The target was a two-component system response regulator.

Target sequence: MNAKHSLVSVIDDDESVRESLPDLLRAFGHGVETFASAEDFLLSKSIDTSDCLILDIGMPGMTGPELQRELKHRGKRTPIVFITALKDDAVRLQLIAHGAVDCLFKPFSAAALQHALDAALRSP

Starting nanobody, numbered sequentially rather than by an antibody scheme: QLQLVESGGGLVQAGGSLRLSCTASGSADDMGWFRQGPGKEREFVAVILKDSGNTYYVDSVKGRFTISRDNAKNTLYLQMNSLKSEDTAVYYCAARADDPSGDGYWGKGTRVTVSS

Modelled complex:
């Protein structure tokens, strides 16, 4: 009766990402909500209900890493998979060291995204 | 249930100023301003976090707009200086409820029109 439906929140100021990712994520079996800014997400109920975040690094206002720090400050342990067009391995490693599950460089394959989400949603 | 009522919108010449207000019917957690210009998606303008008092602004308004709140009056403000035609939009107040529900609430909006 209770299907395991994870809710994935996509936070990216790029409209093309918010338009393309939901169909892919639904094909993986997840519920999806999208947000054009970190602040829109913070003001929503999804801060409490999301099972995983797909979070862009570079956004106007609060950046992805700033949202990560704010959520940690509030005691939220929601897994985060970062996405970014900036191919900078040092930034990627810092985000993982601060607790991100993964950081994928755009463009990324469906398989890479699915693998990262499986890791984020796996509860051993 | 939180009700948010905006006021202070109007017609103003470029370079001018307006002050928007948003009165909440009760205590709110984080609060912010969003806007929707003609033919555009609603966009984030400014947010003030209740606990830290930290503020965040979209890049296009930094240095021109100031968000503030008066918790005793349950009122949020947006001081808009050096207004540009690009700032023409309906401005919406948004707030997260200060209760276990954590629900998000939006006002009906107040129109700001900036003429040259």
């Amino acid at each position: 009766m209770n299907a395991k439906h994870s809710l994935v929140s996509v936070i990216d100021d790029d409209e093309s990402v918010r338009e393309s990712l939901p169909d892919l994520l639904r094909a993986f079996g997840h519920g999806v909500e999208t947000f054009a800014s970190a602040e829109d997400f913070l003001l929503s109920k999804s801060i409490d209900t999301s099972d995983c975040l797909i979070l862009d690094i570079g956004m106007p206002g609060m950046t992805g890493p700033e949202l990560q720090r704010e959520l940690k400050h509030r005691g939220k342990r929601t897994p985060i998979v970062f996405i970014t067009a900036l191919k900078d391995d040092a930034v990627r490693l810092q985000l993982i060291a601060h607790g991100a599950v993964d950081c994928l460089f755009k463009p990324f394959s469906a398989a890479a995204l699915q693998h990262a989400l499986d890791a984020a949603l796996r509860s051993p | 249930q939180l009700q948010l009522v905006e006021s202070g919108g109007g017609l103003v010449q470029a370079g001018g100023s307006l002050r928007l207000s948003c009165t909440a019917s009760g205590s709110a957690d984080d609060m912010g301003w969003f806007r929707q210009g003609p033919g555009k998606e609603r966009e984030f303008v400014a947010v003030i976090l209740k606990d830290s008092g930290n503020t965040y602004y979209v890049d296009s308004v930094k240095g021109r707009f100031t968000i503030s709140r008066d918790n005793a009056k349950n009122t949020l403000y947006l001081q808009m200086n050096s207004l540009k035609s690009e700032d023409t939009a309906v401005y919406y107040c948004a707030a997260r409820a200060d209760d276990p529900s954590g629900d998000g609430y939006w006002g009906k909006g107040t129109r700001v029109t900036v003429s040259s």

All the structures here were predicted by computer, and each outcome came from scoring the modelled interface rather than from a measurement.

## Mutant 1: A28V

A28V enlarged an alanine in CDR1, the binder's first variable loop, that had no stable contact with the target. The mutant came out about level with its parent, the starting design. Valine found no lasting partner either, which probably explains the tie, and the change was not kept.

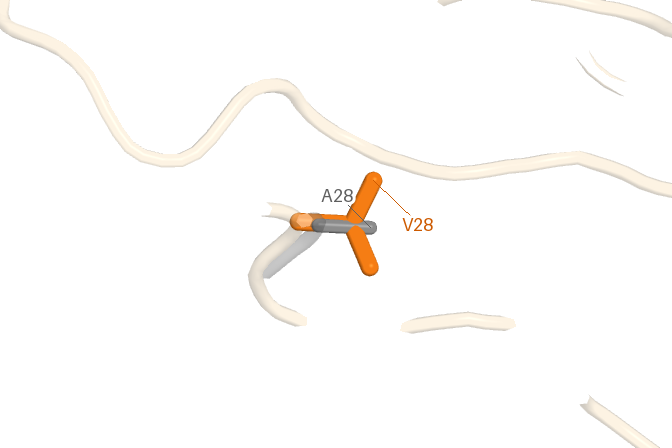
A28V, with no target residue near enough to draw; close-ups show the old side chain in gray, the new in orange and any target residues in blue. In every panel, a dashed line is a polar contact in that particular model; only those that persist from model to model count as bonds in the text.

## Mutant 2: Y56P

Y56P put proline in place of a tyrosine just past CDR2 that rested against the target's M62. This mutant was far inferior by the score, and it could not be placed reliably on the target. Losing the aromatic ring may have been costly in itself, and proline can also distort a β-strand.

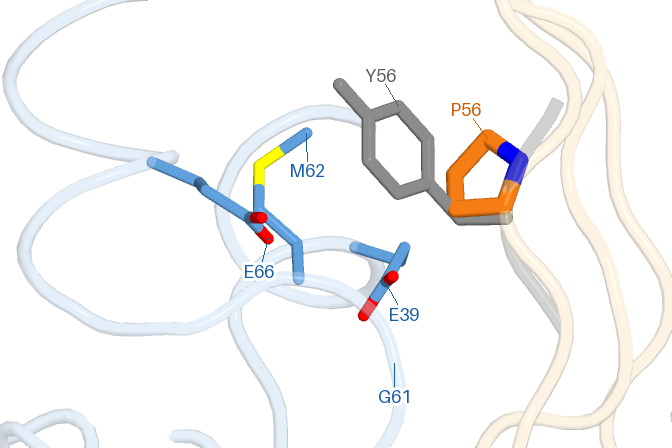
Y56P beside target residues E39, G61, M62 and E66.

## Mutant 3: R96Q

The binder's R96, in CDR3, lay against target L43 and formed a salt bridge with target D48, while sitting near the target's likewise positive R74. R96Q made it neutral but still polar. The mutant came out far behind in the prediction, with no dependable binding geometry. The attraction to D48 had probably been worth more than any relief from repulsion by R74.

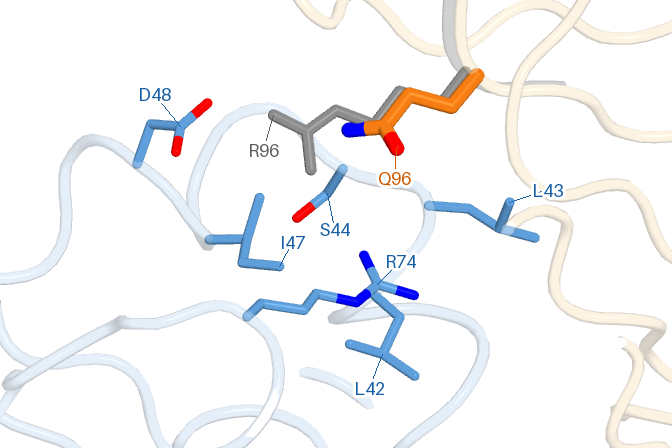
R96Q with target residues including L43, D48 and R74.

## Mutant 4: G32E

G32E added an acidic side chain just after CDR1, where glycine had only grazed the target's L43. The change was expected to hurt badly, and the modelled complex became uncertain. Glutamate may have lacked room there, and the target's nearby E39 and D40 could have repelled its charge.

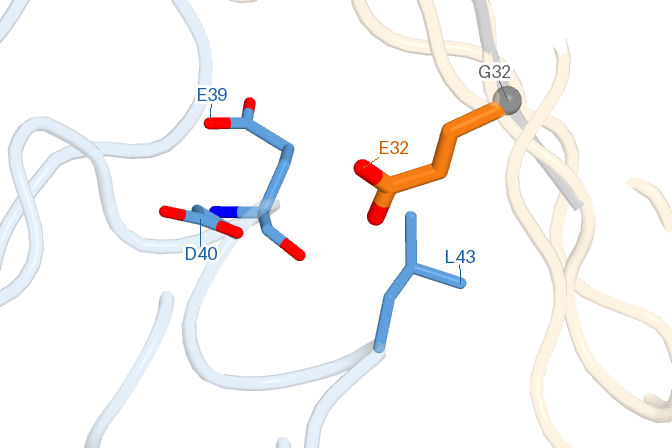
G32E laid onto the parent's pose, near target E39, D40 and L43.

## Mutant 5: D103E

D103E lengthened a CDR3 aspartate that formed a salt bridge with the target's K45. By the score, the mutant was about equal to the parent and was set aside. Glutamate kept the bridge and also leaned on K45, while binder R42 paired with target D40 and binder V47 reached target L43. The extra contacts brought no clear benefit.

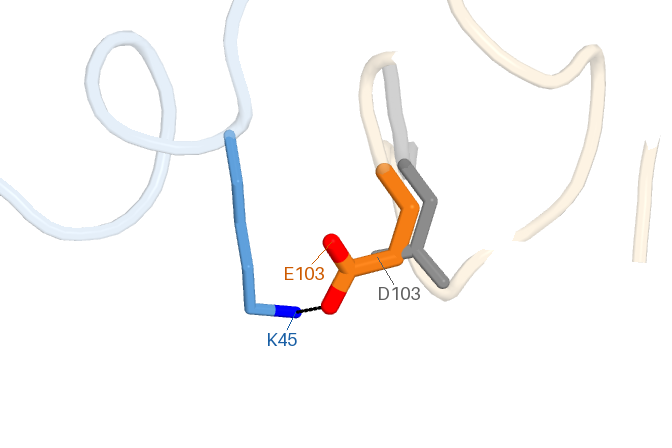
D103E next to the target's K45.

## Mutant 6: R96L

R96L put a hydrophobic side chain where arginine had met the target's L43 and D48. It proved far inferior by the score, and no trustworthy arrangement of the two proteins emerged. Leucine could in principle sit against L43, but it offered nothing to the charge on D48, a likely cause of the loss.

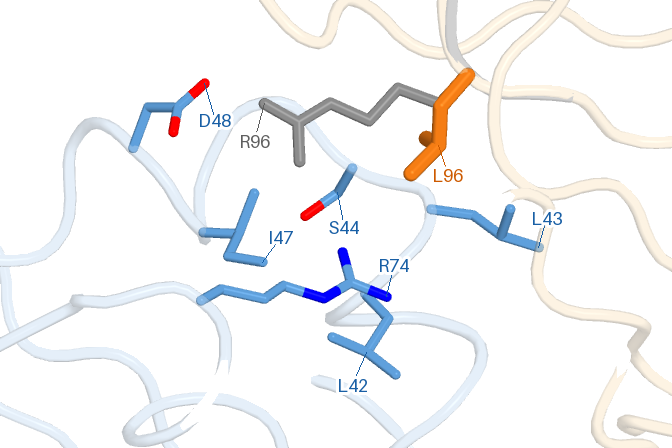
R96L overlaid on the parent's pose, with target L43, I47, D48 and R74 among its neighbours.

## Mutant 7: V47N

V47N made a framework position just before CDR2 polar, replacing a valine that touched the target's E39. The mutant came out behind, and its predicted placement was unreliable. E39 is charged at its tip but has a nonpolar stem, which valine may have suited better than asparagine did.

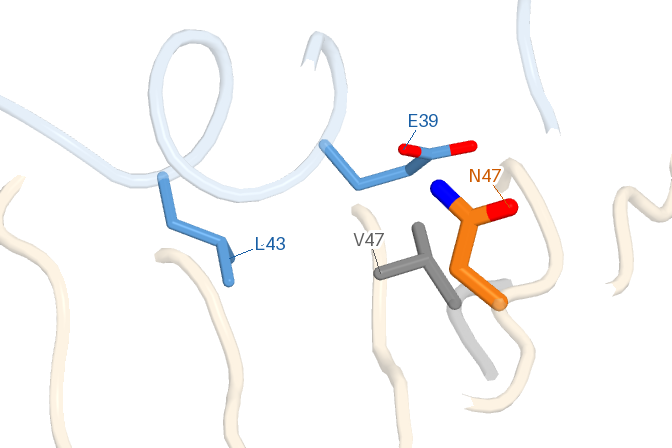
V47N with the target's E39 and L43.

## Mutant 8: D51Y

D51Y swapped a CDR2 aspartate with no consistent target contact for a large aromatic residue. The prediction put it far behind the parent and left its position on the target in doubt. The parent's contacts did not explain this, though the aspartate may have mattered for the loop's shape or charge.

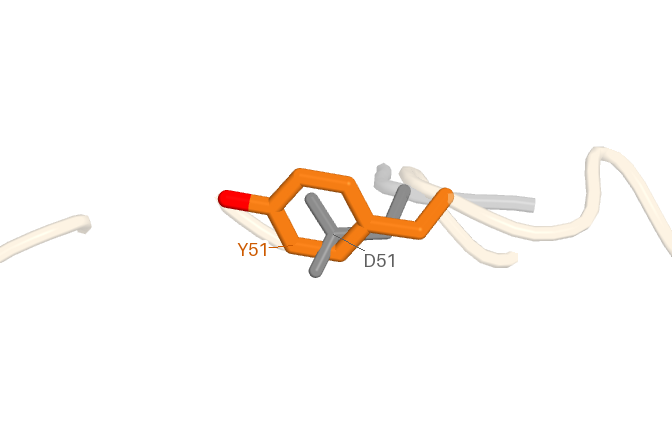
D51Y, with no target residue close enough to show.

## Mutant 9: Y56V

Y56V replaced the ring lying on the target's M62 with a small, branched side chain. The result was inferior by the score. Valine touched target G61 and M62, and binder F34 picked up target E39, but binder L49 lost target E70. Simply touching M62 seemed insufficient, and tyrosine's size may have helped seat the binder.

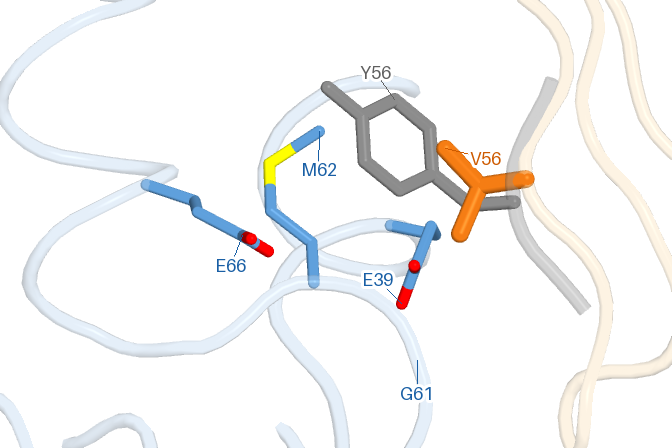
Y56V among target residues E39, G61, M62 and E66.

## Mutant 10: R96I

R96I exchanged the arginine that contacted target L43 and D48 for isoleucine. This change was expected to hurt severely, and it yielded no convincing complex. Together with glutamine and leucine, it suggested that the position needed a positive charge.

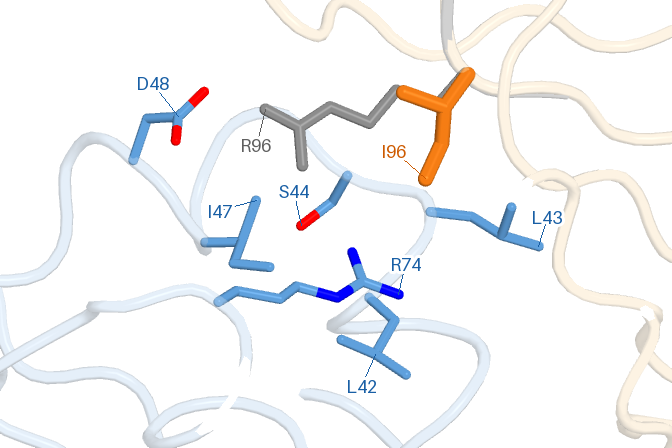
R96I superimposed on the parent's pose, near target L43, I47, D48 and R74.

## Mutant 11: Y56I

Y56I substituted isoleucine, a little larger than valine, for the tyrosine on the target's M62. It came out behind in the prediction. With no reliable placement, its contacts could not be read, but hydrophobic character alone again appeared a poor substitute for tyrosine.

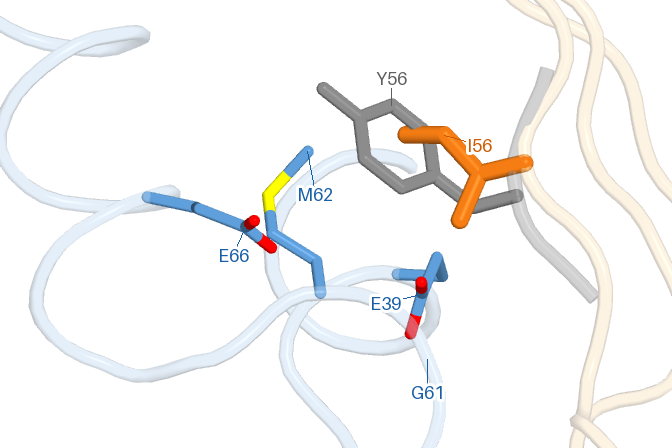
Y56I alongside target E39, G61, M62 and E66.

## Mutant 12: D30N

D30N removed the charge from a CDR1 aspartate that formed a salt bridge with the target's R74, leaving its shape nearly intact. The mutant was superior by the score and became the new parent.

N30 made a hydrogen bond to the backbone of target L42. The target's R74 now paired with binder D29 and D51, and binder L49 also reached L42. Salt bridges from binder E41 to target R18 and from binder D103 to target K45 disappeared. Unlike charged aspartate, asparagine can donate a side-chain hydrogen bond to a backbone carbonyl, so it plausibly added an anchor while neighbouring acids took over its old job.

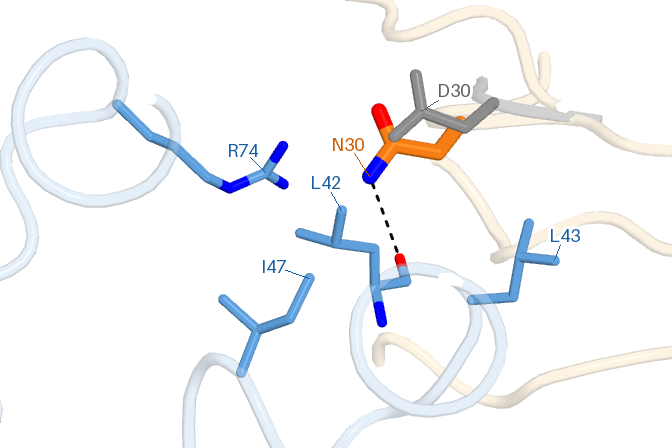
D30N with target residues L42, L43, I47 and R74.

## Mutant 13: K50R

K50R traded one positive residue for another in CDR2, where lysine had made no persistent contact with the target. It came out ahead in the prediction and was carried forward with D30N. Arginine sat near the target's R74, a like-charge pairing that would normally be unfavorable, so the contacts did not account for the gain.

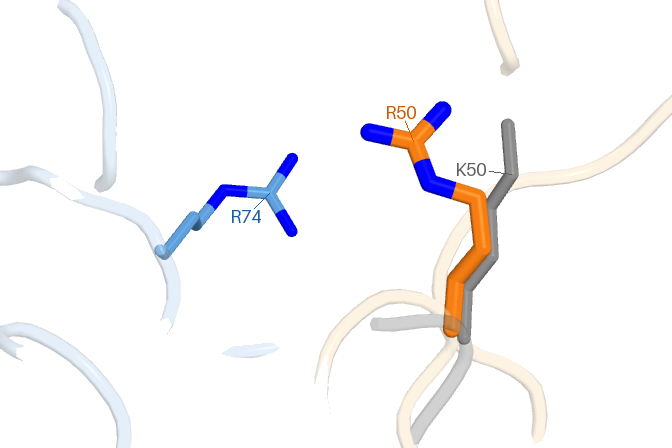
K50R and the target's R74.

## Mutant 14: R96K

In this parent, the binder's R96 touched target L43 and I47, hydrogen-bonded to the backbone of target S44 and bridged to target D48. R96K shortened it while retaining the charge. The change was expected to help, and it joined D30N/K50R in the parent.

Lysine kept the D48 salt bridge and lay against L43, S44 and I47, still near target R74 but without the backbone hydrogen bond. Since every neutral replacement had fared poorly, charge was probably the main requirement, and lysine's slimmer tip may have fitted the site more easily.

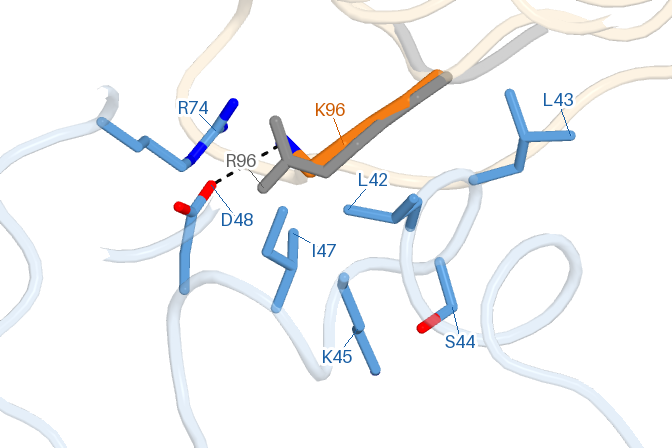
R96K among target residues including L43, S44, I47, D48 and R74.

## Mutant 15: D51F

D51F put phenylalanine in place of an aspartate that by now rested on the target's R74 and formed a salt bridge with it. By the score, the mutant was inferior to the parent. The ring still touched R74, and binder R50 was no longer close to that charge, but the salt bridge was gone. Its loss was a likely cost, although D51Y had fallen behind before the bridge appeared, so aromatic bulk may also have suited this loop poorly.

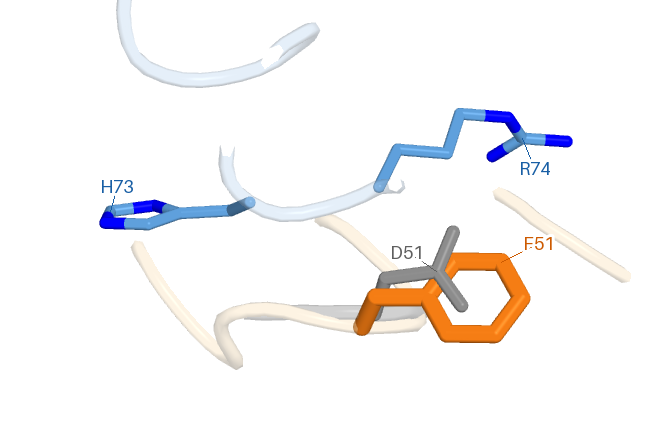
D51F beside the target's H73 and R74.

## Mutant 16: G104V

G104V gave a branched side chain to a CDR3 glycine that only brushed the target's L43. The prediction placed it behind the parent.

Valine met target S44, binder V47 reached target L43, and binder D103 regained its bridge to target K45. However, binder G102 lost its backbone-to-backbone hydrogen bond with K45, binder K96 left L43, and binder Y56 left target E66. Glycine probably allowed a loop shape that valine could not adopt.

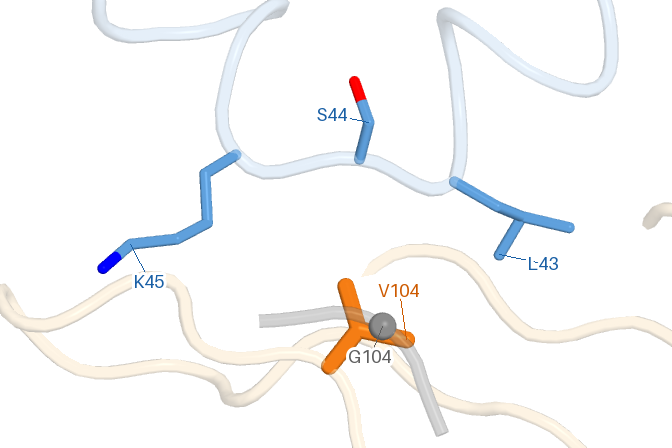
G104V with target L43, S44 and K45.

## Mutant 17: Y56I in a different parent

Y56I was now made in the D30N/K50R/R96K parent, where tyrosine spanned the target's M62, E66 and E70 and hydrogen-bonded to E70. Here the mutant was far inferior by the score.

Isoleucine reached only target G61 and M62. Binder N54 stopped leaning on target E70, as did binder D51 on target R74, and binder E41 came near the like-charged target E15. New contacts from binder F34 to target D40 and from binder D103 to target K45 did not compensate. The penalty was larger than before, perhaps because tyrosine was doing more in this parent.

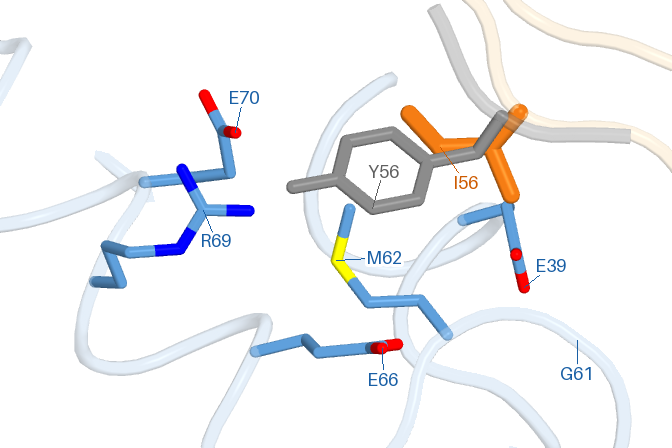
Y56I with target residues including G61, M62, E66 and E70.

## Mutant 18: R50W

R50W replaced the arginine near the target's R74 with a bulky, neutral tryptophan. The change was expected to hurt and was dropped. Tryptophan removed the like-charge pairing but made no stable target contact, leaving the preference for arginine unexplained.

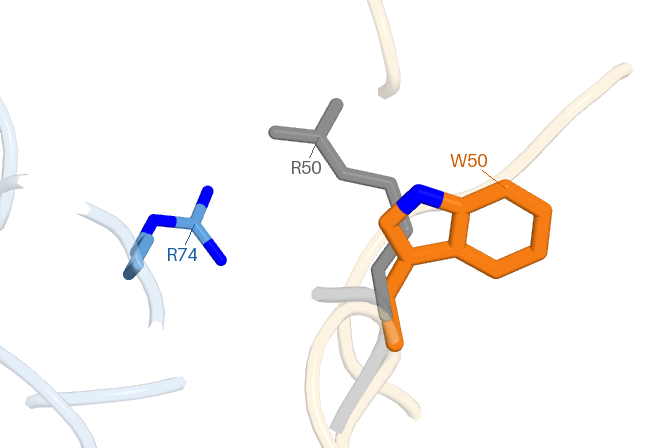
R50W shown with the target's R74.

## The best design and its interface

The best design was D30N/K50R/R96K, which came out far ahead of the starting nanobody and had a confidently predicted interface.

Final sequence: QLQLVESGGGLVQAGGSLRLSCTASGSADNMGWFRQGPGKEREFVAVILRDSGNTYYVDSVKGRFTISRDNAKNTLYLQMNSLKSEDTAVYYCAAKADDPSGDGYWGKGTRVTVSS

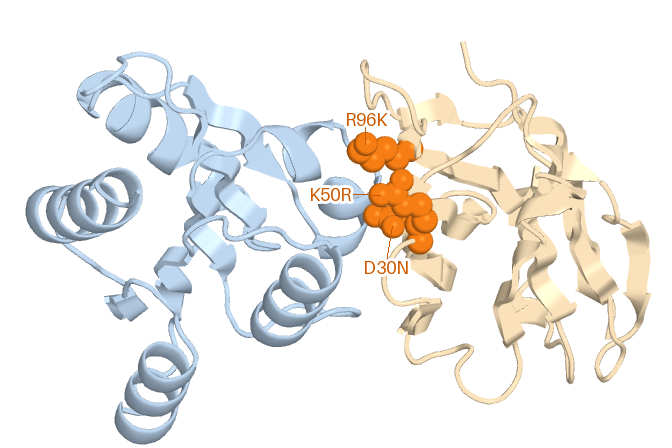
The whole final complex, with the target in pale blue, the binder in pale orange and the side chains changed by D30N/K50R/R96K as orange spheres.

Against this target, the predictions favored a positive side chain at binder position 96, preferably lysine, to lie along target L43, S44 and I47 and pair with D48. They favored asparagine at binder position 30 for the backbone of target L42, leaving binder D29 and D51 to engage target R74. Tyrosine was preferred at binder position 56, where it covered target M62 and E66 and joined binder S52 and N54 in hydrogen-bonding to target E70. The binder's F34, F44 and L49 supplied nonpolar packing, though they were never varied, and arginine was preferred at position 50 for no evident reason.

The binder changes to avoid, by the same predictions, were a neutral residue at 96, proline or a smaller branched residue at 56, an aromatic ring at 50 or 51, and asparagine in place of V47. Positions 32 and 104, both close to the target's L43, were best left as glycine.